Engineering a minibinder against a Paenibacillus DUF4183 domain-containing protein

The starting design is a 71-residue minibinder, built from strands followed by a helix, and the prediction finds no reliable placement for it on its target, a DUF4183 domain-containing protein from Paenibacillus. All structures and binding outcomes described here are computed, not measured.

Target sequence: MANLILPRQPLVSYTLYNYFMTAPAGGIALAANTASEIGPDTAGFSWADNTGAAVTEFAVDPSTPVAGHQYGIEFYVEGQLQQRNLVTTVTNESLALTSATAGTIPEGARVTLTILDFTVS

Starting design: QSHYYYEGWVNLRDKNGEARFRFDYVIDEDGNIVDSDLEKLEGGSDEAFRRLKAFIPLLKRLMEREWREQQ

The two are predicted to dock like this:
Amino acid sequence: MANLILPRQPLVSYTLYNYFMTAPAGGIALAANTASEIGPDTAGFSWADNTGAAVTEFAVDPSTPVAGHQYGIEFYVEGQLQQRNLVTTVTNESLALTSATAGTIPEGARVTLTILDFTVS
Amino acid sequence: QSHYYYEGWVNLRDKNGEARFRFDYVIDEDGNIVDSDLEKLEGGSDEAFRRLKAFIPLLKRLMEREWREQQ
């Protein structure tokens, strides 16, 4: 007796990891075409999770391939979503921005990193 | 050259609940997606749809990897 075989219909979901940082005194100066490290492993930048708890690393490492996972990145300054190519490095410990033009994220600006972990079943 | 057509479902959770989308794609013999379409279904949030459109290249890579692993 032959079983009916149907095409697989993949189901994709995502989990959001949100991290927050307030730009420190003096703000965050971005030199043109120069990577600026602002991650948890960089002195002077204090990151927190959704609960407000301080973190020394992100819960996932978007730079490391994991079977069945793909990672998306959103980066916000004062709630304004920035172009994806501004963010040039995200690991579980680091975050780097590279802007084509010089600029400053002003002191006190709320910075948000969202890591989207897409999975399939 | 042969092409394979798939109808996929995308269920995304956000702060407002689950959103449903259909992601259709065509894969060639080398495991590369050569065509795709994303459609918002009844009940899906507009915010999730706009977000998901920005991540279509990522969805393609995810589906290509899953297809190759099943070969």

Each new design is made from the best one so far, the incumbent, and compared with it. Residues of the target are always labelled as such; all others belong to the binder.

1. R61→E, in the helix, raises predicted affinity. The binder now takes a definite position, with E61 hydrogen-bonded to target Q70. A carboxylate is a good acceptor for a glutamine amide, although removing the positive charge may also contribute. This design becomes the incumbent.

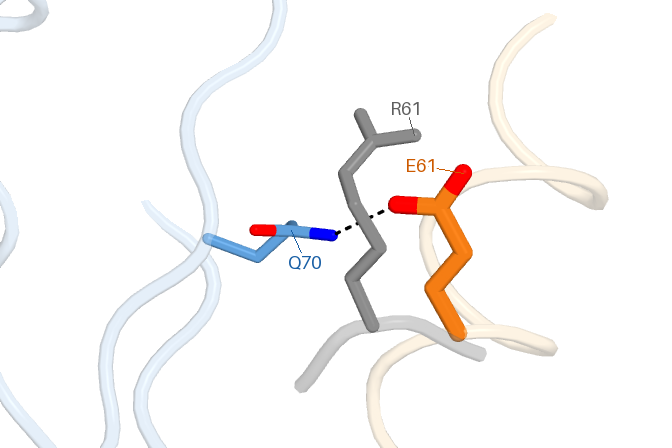
R61→E beside target Q70, with the old side chain in gray, the new one in orange and the target residue in blue. Here and below, any dashes link polar atoms that lie close in one sampled model; a bond that most other predictions lack is treated as absent in the text.

2. With L52→N, also in the helix, the design comes out far behind in the prediction. L52 rests against target Y14 and F118, whereas the asparagine variant cannot be placed reliably. A short polar amide is probably a poor replacement for leucine against these aromatic rings. The incumbent stands.

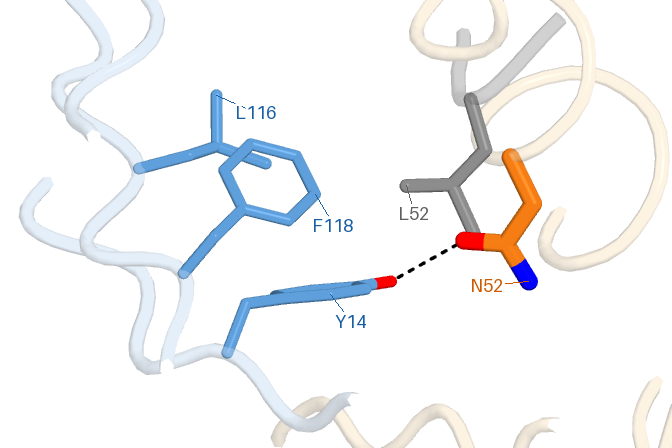
L52→N with target Y14, L116 and F118.

3. The helix substitution A48→E gives much higher predicted affinity. Alanine makes no lasting contact, but the longer glutamate reaches target Y14 and forms a hydrogen bond. The first strand also rearranges: a backbone hydrogen bond from N11 to target V12 replaces that from R13 to target Y14, and V10 meets target L11. The gain may reflect both the new bond and this adjustment. E48 is carried forward.

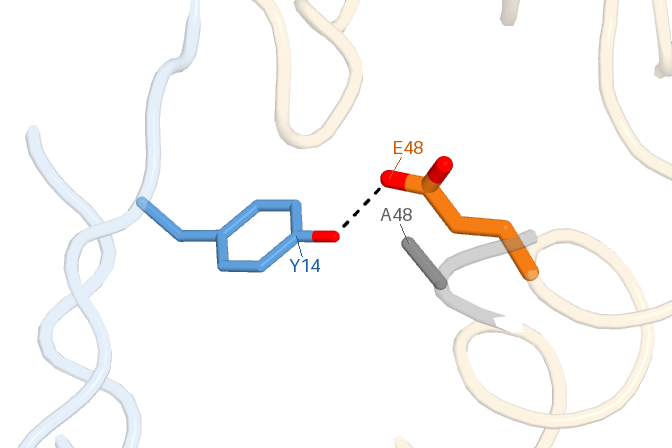
A48→E with target Y14.

4. The next design combines R51→S, L52→M and F55→N in the helix, and comes out ahead in the prediction. R51 has a salt bridge to target E74, and F55 lies across target G72, I73, E74, L116 and F118. Their smaller replacements both hydrogen-bond to target E74, and N55 still touches target L116. M52 keeps leucine's contacts with target Y14 and F118 and adds target L116. Meanwhile R13 regains its backbone bond to target Y14, and D14 and R20 settle against that tyrosine. Less bulk may let helix and strand seat together, but this comparison cannot divide the credit. All three substitutions enter the incumbent.

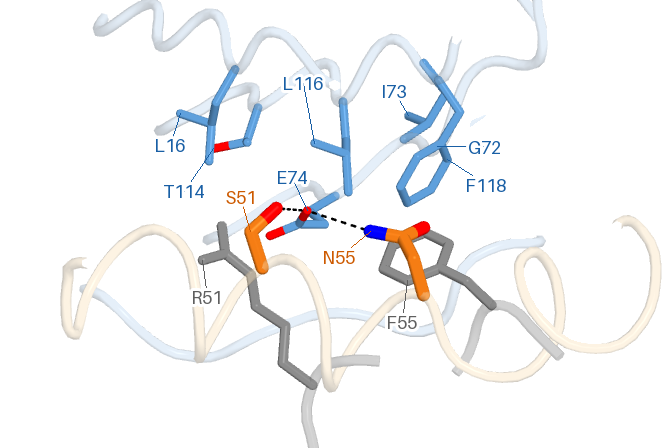
F55→N and R51→S with target L16, E74, L116, F118 and their neighbours.

5. Together, the helix substitutions E47→M, L58→F and E66→Q lower predicted affinity sharply. In the incumbent, E47 hydrogen-bonds to target N18, L58 fits against target Q70, Y71 and F118, and E66 forms a salt bridge with target R8. The variant has no dependable binding position. Lost polar pairing and crowding by phenylalanine are both plausible causes, and the set is discarded.

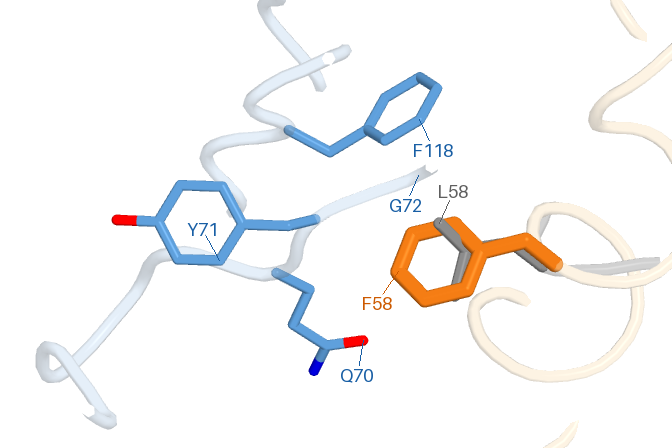
L58→F with target Q70, Y71, G72 and F118.

6. V10→S, in the first strand, leaves the design behind in the prediction. Valine touches target V12; serine instead lies against target P10 and hydrogen-bonds to its backbone, while W9 loses its backbone bond to target Q9. The new bond apparently does not repay these losses, so V10 stays.

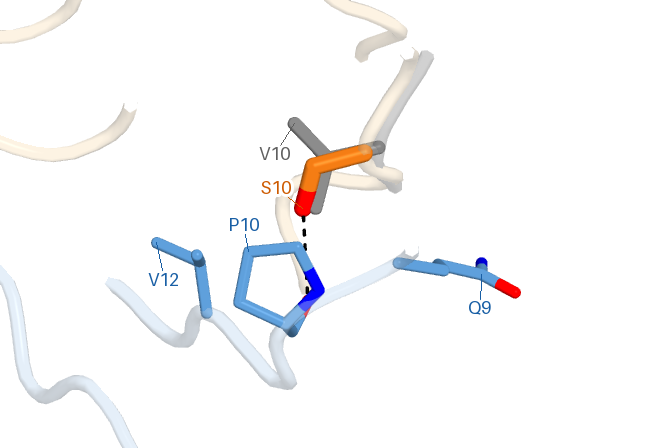
V10→S with target Q9, P10 and V12.

7. Combining F21→Y in the second strand with L59→M and Q70→Y in the helix gives far lower predicted affinity. The original residues touch target Y14, F118 and R8, respectively, and the variant finds no convincing position. Because separate parts of the interface change at once, no single substitution can be blamed. None is kept.

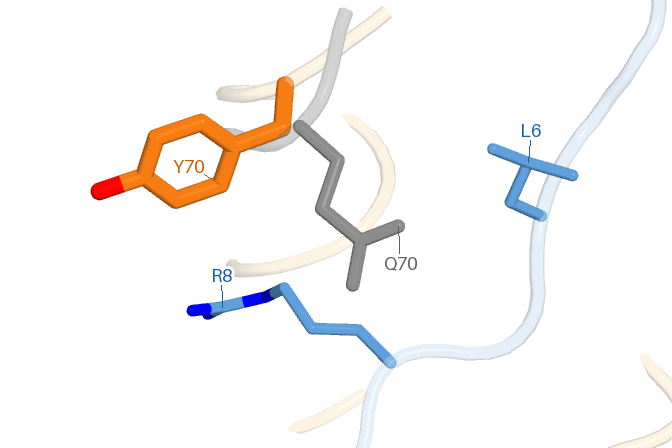
Binder Q70→Y, overlaid on the incumbent's pose, with target L6 and R8.

8. G8→M, in the first strand, leaves predicted affinity essentially unchanged. Neither residue makes a persistent contact with the target, so the added hydrophobic side chain seems to have no partner there. The incumbent retains glycine.

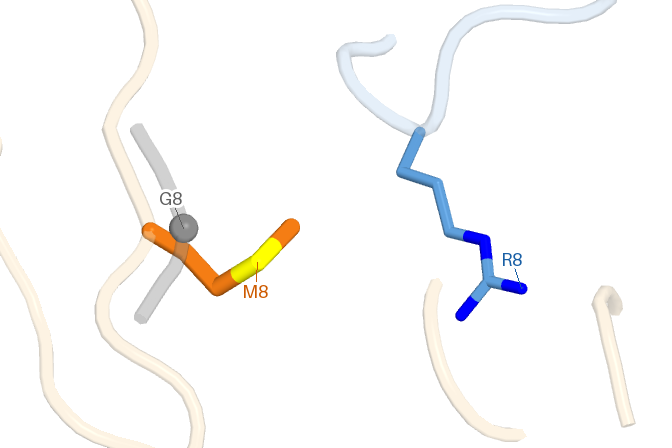
G8→M with target R8.

9. A design carrying Y6→L in the first strand and N55→R and L62→K in the helix falls far behind in the prediction. Y6 only grazes target N3, but N55 bonds to target E74 and L62 nestles among target Q70, F118 and V120. The variant's placement is uncertain. Long charged side chains may fit badly on this partly hydrophobic surface, though the effects are not separated. The set is rejected.

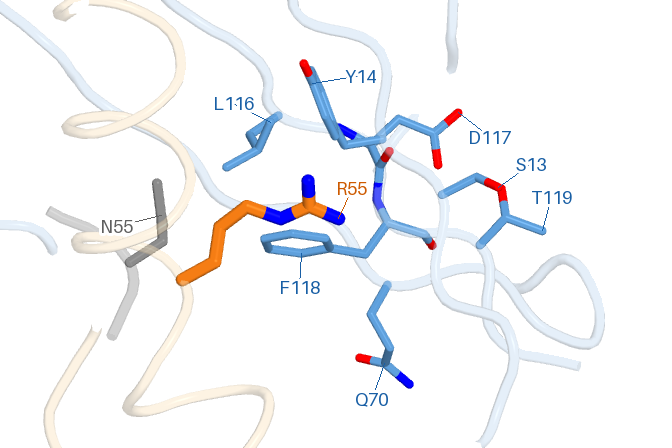
N55→R, overlaid on the incumbent's pose, with target residues including Y14, Q70, L116 and F118.

10. Predicted affinity is much lower after L58→P. Leucine covers target Q70, Y71 and F118, and with proline no reliable complex emerges. Proline lacks the backbone hydrogen needed for helical hydrogen bonding, so it probably distorts the helix as well as removing that packing. L58 remains.

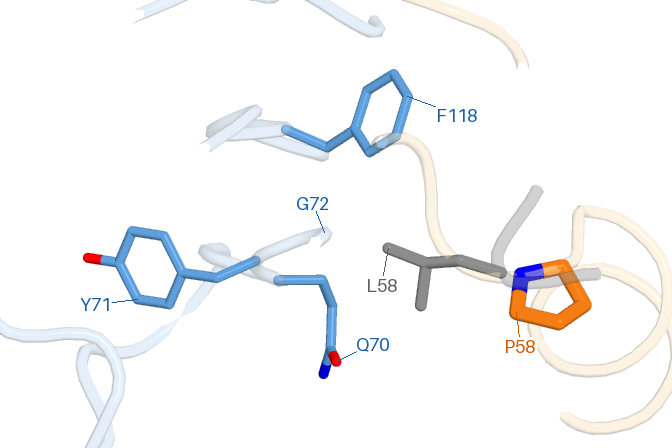
L58→P, overlaid on the incumbent's pose, with target Q70, Y71, G72 and F118.

11. At the adjacent helix position, L59→Y comes out far behind in the prediction. Tyrosine touches target F118 just as leucine does, but other contacts disappear: the hydrogen bond from E47 to target N18, and the packing of E48 against target Y14 and of L58 against target Q70. The larger ring may prop the helix out of position. Leucine is kept.

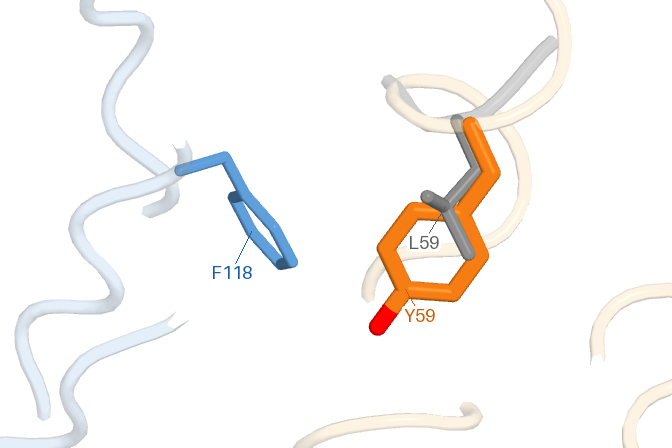
L59→Y with target F118.

12. L62→M, further along the helix, finishes level with the incumbent in the prediction. Methionine reproduces leucine's contacts with target Q70, F118 and V120, suggesting that a flexible hydrophobic side chain of similar size serves equally well. With no clear gain, L62 stays.

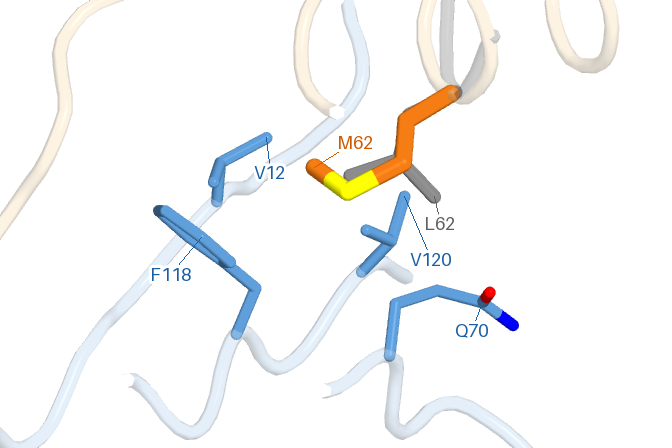
L62→M with target V12, Q70, F118 and V120.

13. W9→H, in the first strand, makes little difference to predicted affinity. Tryptophan's packing against target Q9 is lost, as is the salt bridge from E66 to target R8, but the backbone hydrogen bond to target Q9 survives. The large ring appears dispensable. The incumbent is unchanged.

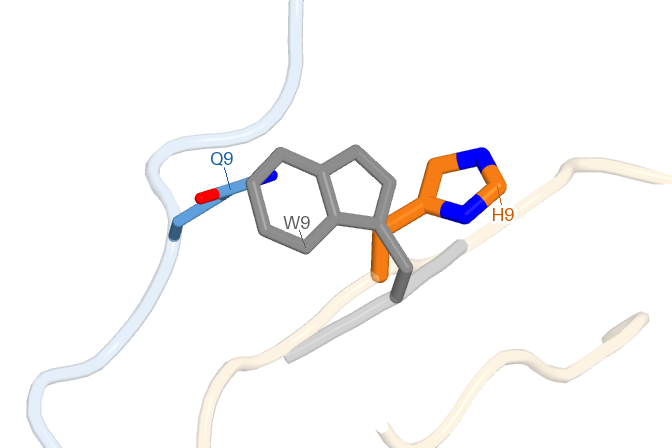
W9→H with target Q9.

14. E48→T, in the helix, brings a large fall in predicted affinity. Glutamate hydrogen-bonds to target Y14 and lies along target Y14 and L16; the threonine variant has no well-defined placement. Like the original alanine, threonine is probably too short for this role, and its branching also suits a helix less well. E48 is retained.

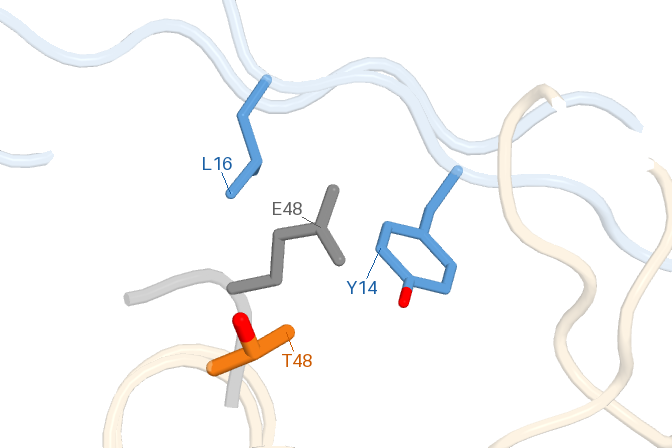
E48→T with target Y14 and L16.

15. S51→R restores the starting residue at this helix position, and the design comes out far behind in the prediction. Arginine replaces serine's hydrogen bond to target E74 with a salt bridge and touches target L16 and L116. However, the binder shifts: N11 again pairs with target V12, while R13, D14 and R20 let go of target Y14. This undoes the strand rearrangement of design 4 and shows that S51 matters when M52 and N55 are present. A salt bridge can apparently cost more in overall fit than it supplies locally. Serine stays.

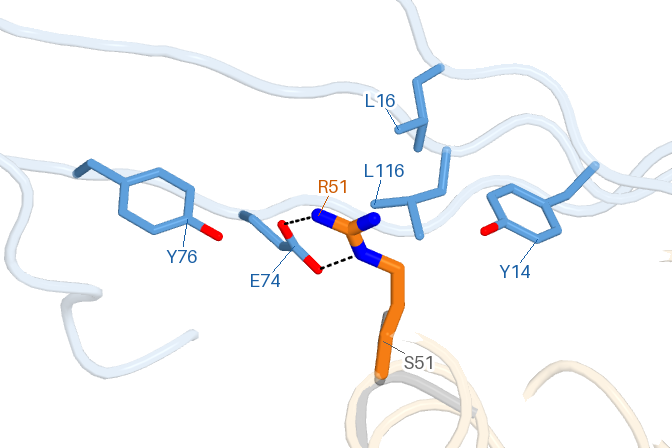
S51→R, with the incumbent overlaid on the new pose, beside target Y14, L16, E74, Y76 and L116.

16. The helix substitution L62→F makes predicted affinity far lower. Phenylalanine still meets target Q70 and F118, but both it and E66 lose touch with target V120. Since methionine is tolerated here, the likely difficulty is the bulk and rigidity of the ring. The substitution is dropped.

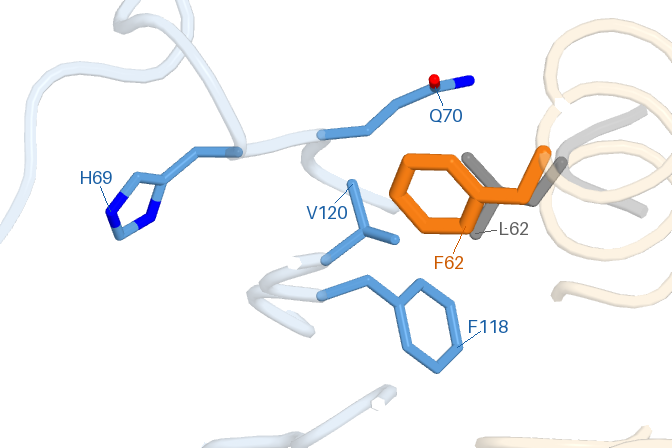
L62→F with target H69, Q70, F118 and V120.

17. With W9→N in the first strand, predicted affinity is about the same. Asparagine preserves the backbone bond to target Q9 and trades ring packing for a further hydrogen bond to that residue. As with histidine, the result suggests that side-chain identity matters little here. The incumbent keeps W9.

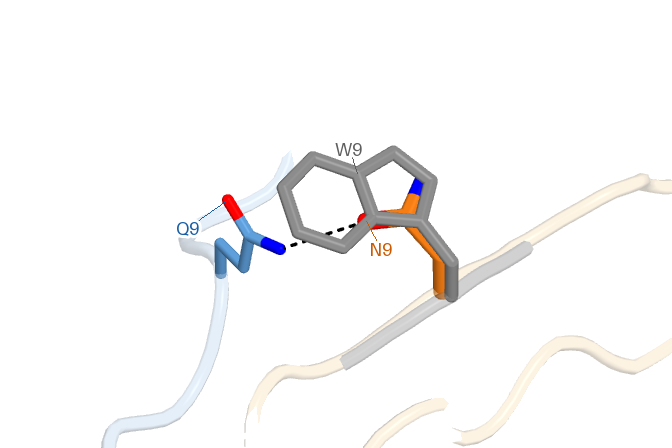
W9→N with target Q9.

18. R20→E, in the second strand, puts the design far behind in the prediction. Arginine lies against target Y14, whereas glutamate hydrogen-bonds to it. K15 gains a backbone bond to that tyrosine, and M52 loses contact with target L116. These changes do not readily explain so large a fall; repulsion from D14 and E48, which adjoin the same tyrosine, is one possibility. R20 remains.

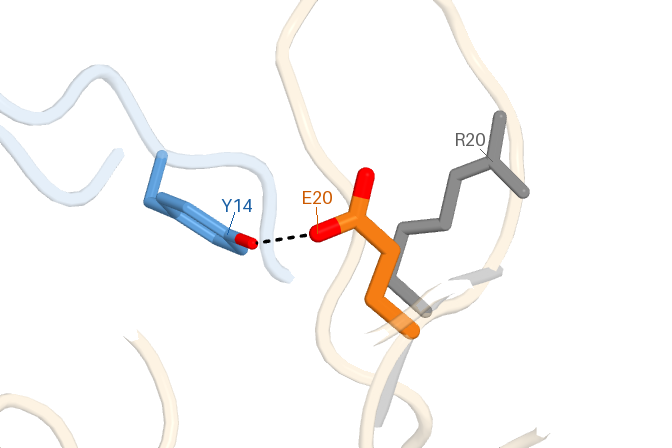
R20→E with target Y14.

19. R13→I, in the first strand, roughly ties with the incumbent in the prediction. The backbone bonds to target V12 and Y14 persist, and isoleucine adds packing against target V12, while E48 parts from target L16 and E66 loses its salt bridge. The backbone seems to do the main work at this position. The substitution is not adopted.

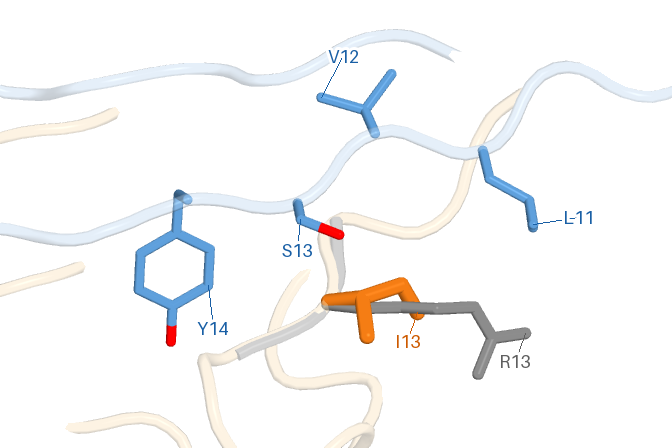
R13→I with target L11, V12, S13 and Y14.

The best design overall is design 4, which carries A48→E, R51→S, L52→M, F55→N and R61→E. Its predicted affinity is far higher than that of the start, and its interface is modelled with confidence.

Final design: QSHYYYEGWVNLRDKNGEARFRFDYVIDEDGNIVDSDLEKLEGGSDEEFRSMKANIPLLKELMEREWREQQ

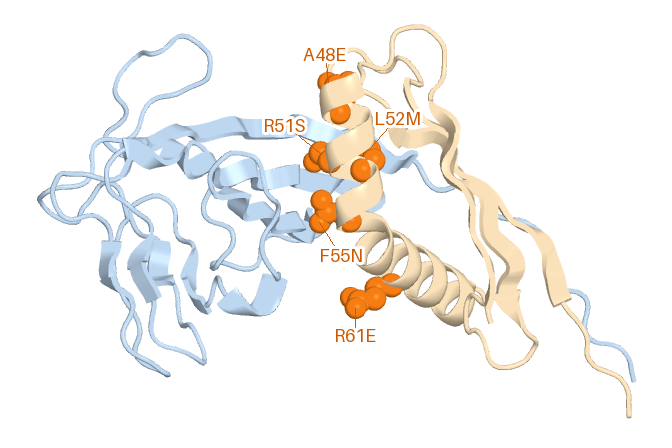
The final complex, with the target in pale blue, the binder in pale orange and side chains that differ from the start as orange spheres.

Against this target, the predictions favor a binder that pairs a strand with the backbone of target V12 and Y14 and lays a helix across the target's sheet. In that strand, positions 9 and 13 tolerate different side chains, while position 10 prefers valine to serine. Target Y14 is best surrounded by D14, R20, F21 and the long, hydrogen-bonding E48. Along the helix, the favored pattern is small polar residues at 51 and 55 facing target E74, and hydrophobic, non-aromatic residues at 52, 58, 59 and 62 around target F118. Glutamate is preferred to arginine at 61, although it has no steady target contact in the final model.

The predictions argue against aromatic rings at 59 or 62, proline at 58, asparagine at 52, a short side chain at 48, arginine at 51 and glutamate at 20. They reward a new hydrogen bond or salt bridge less reliably than a good fit of helix and strand together.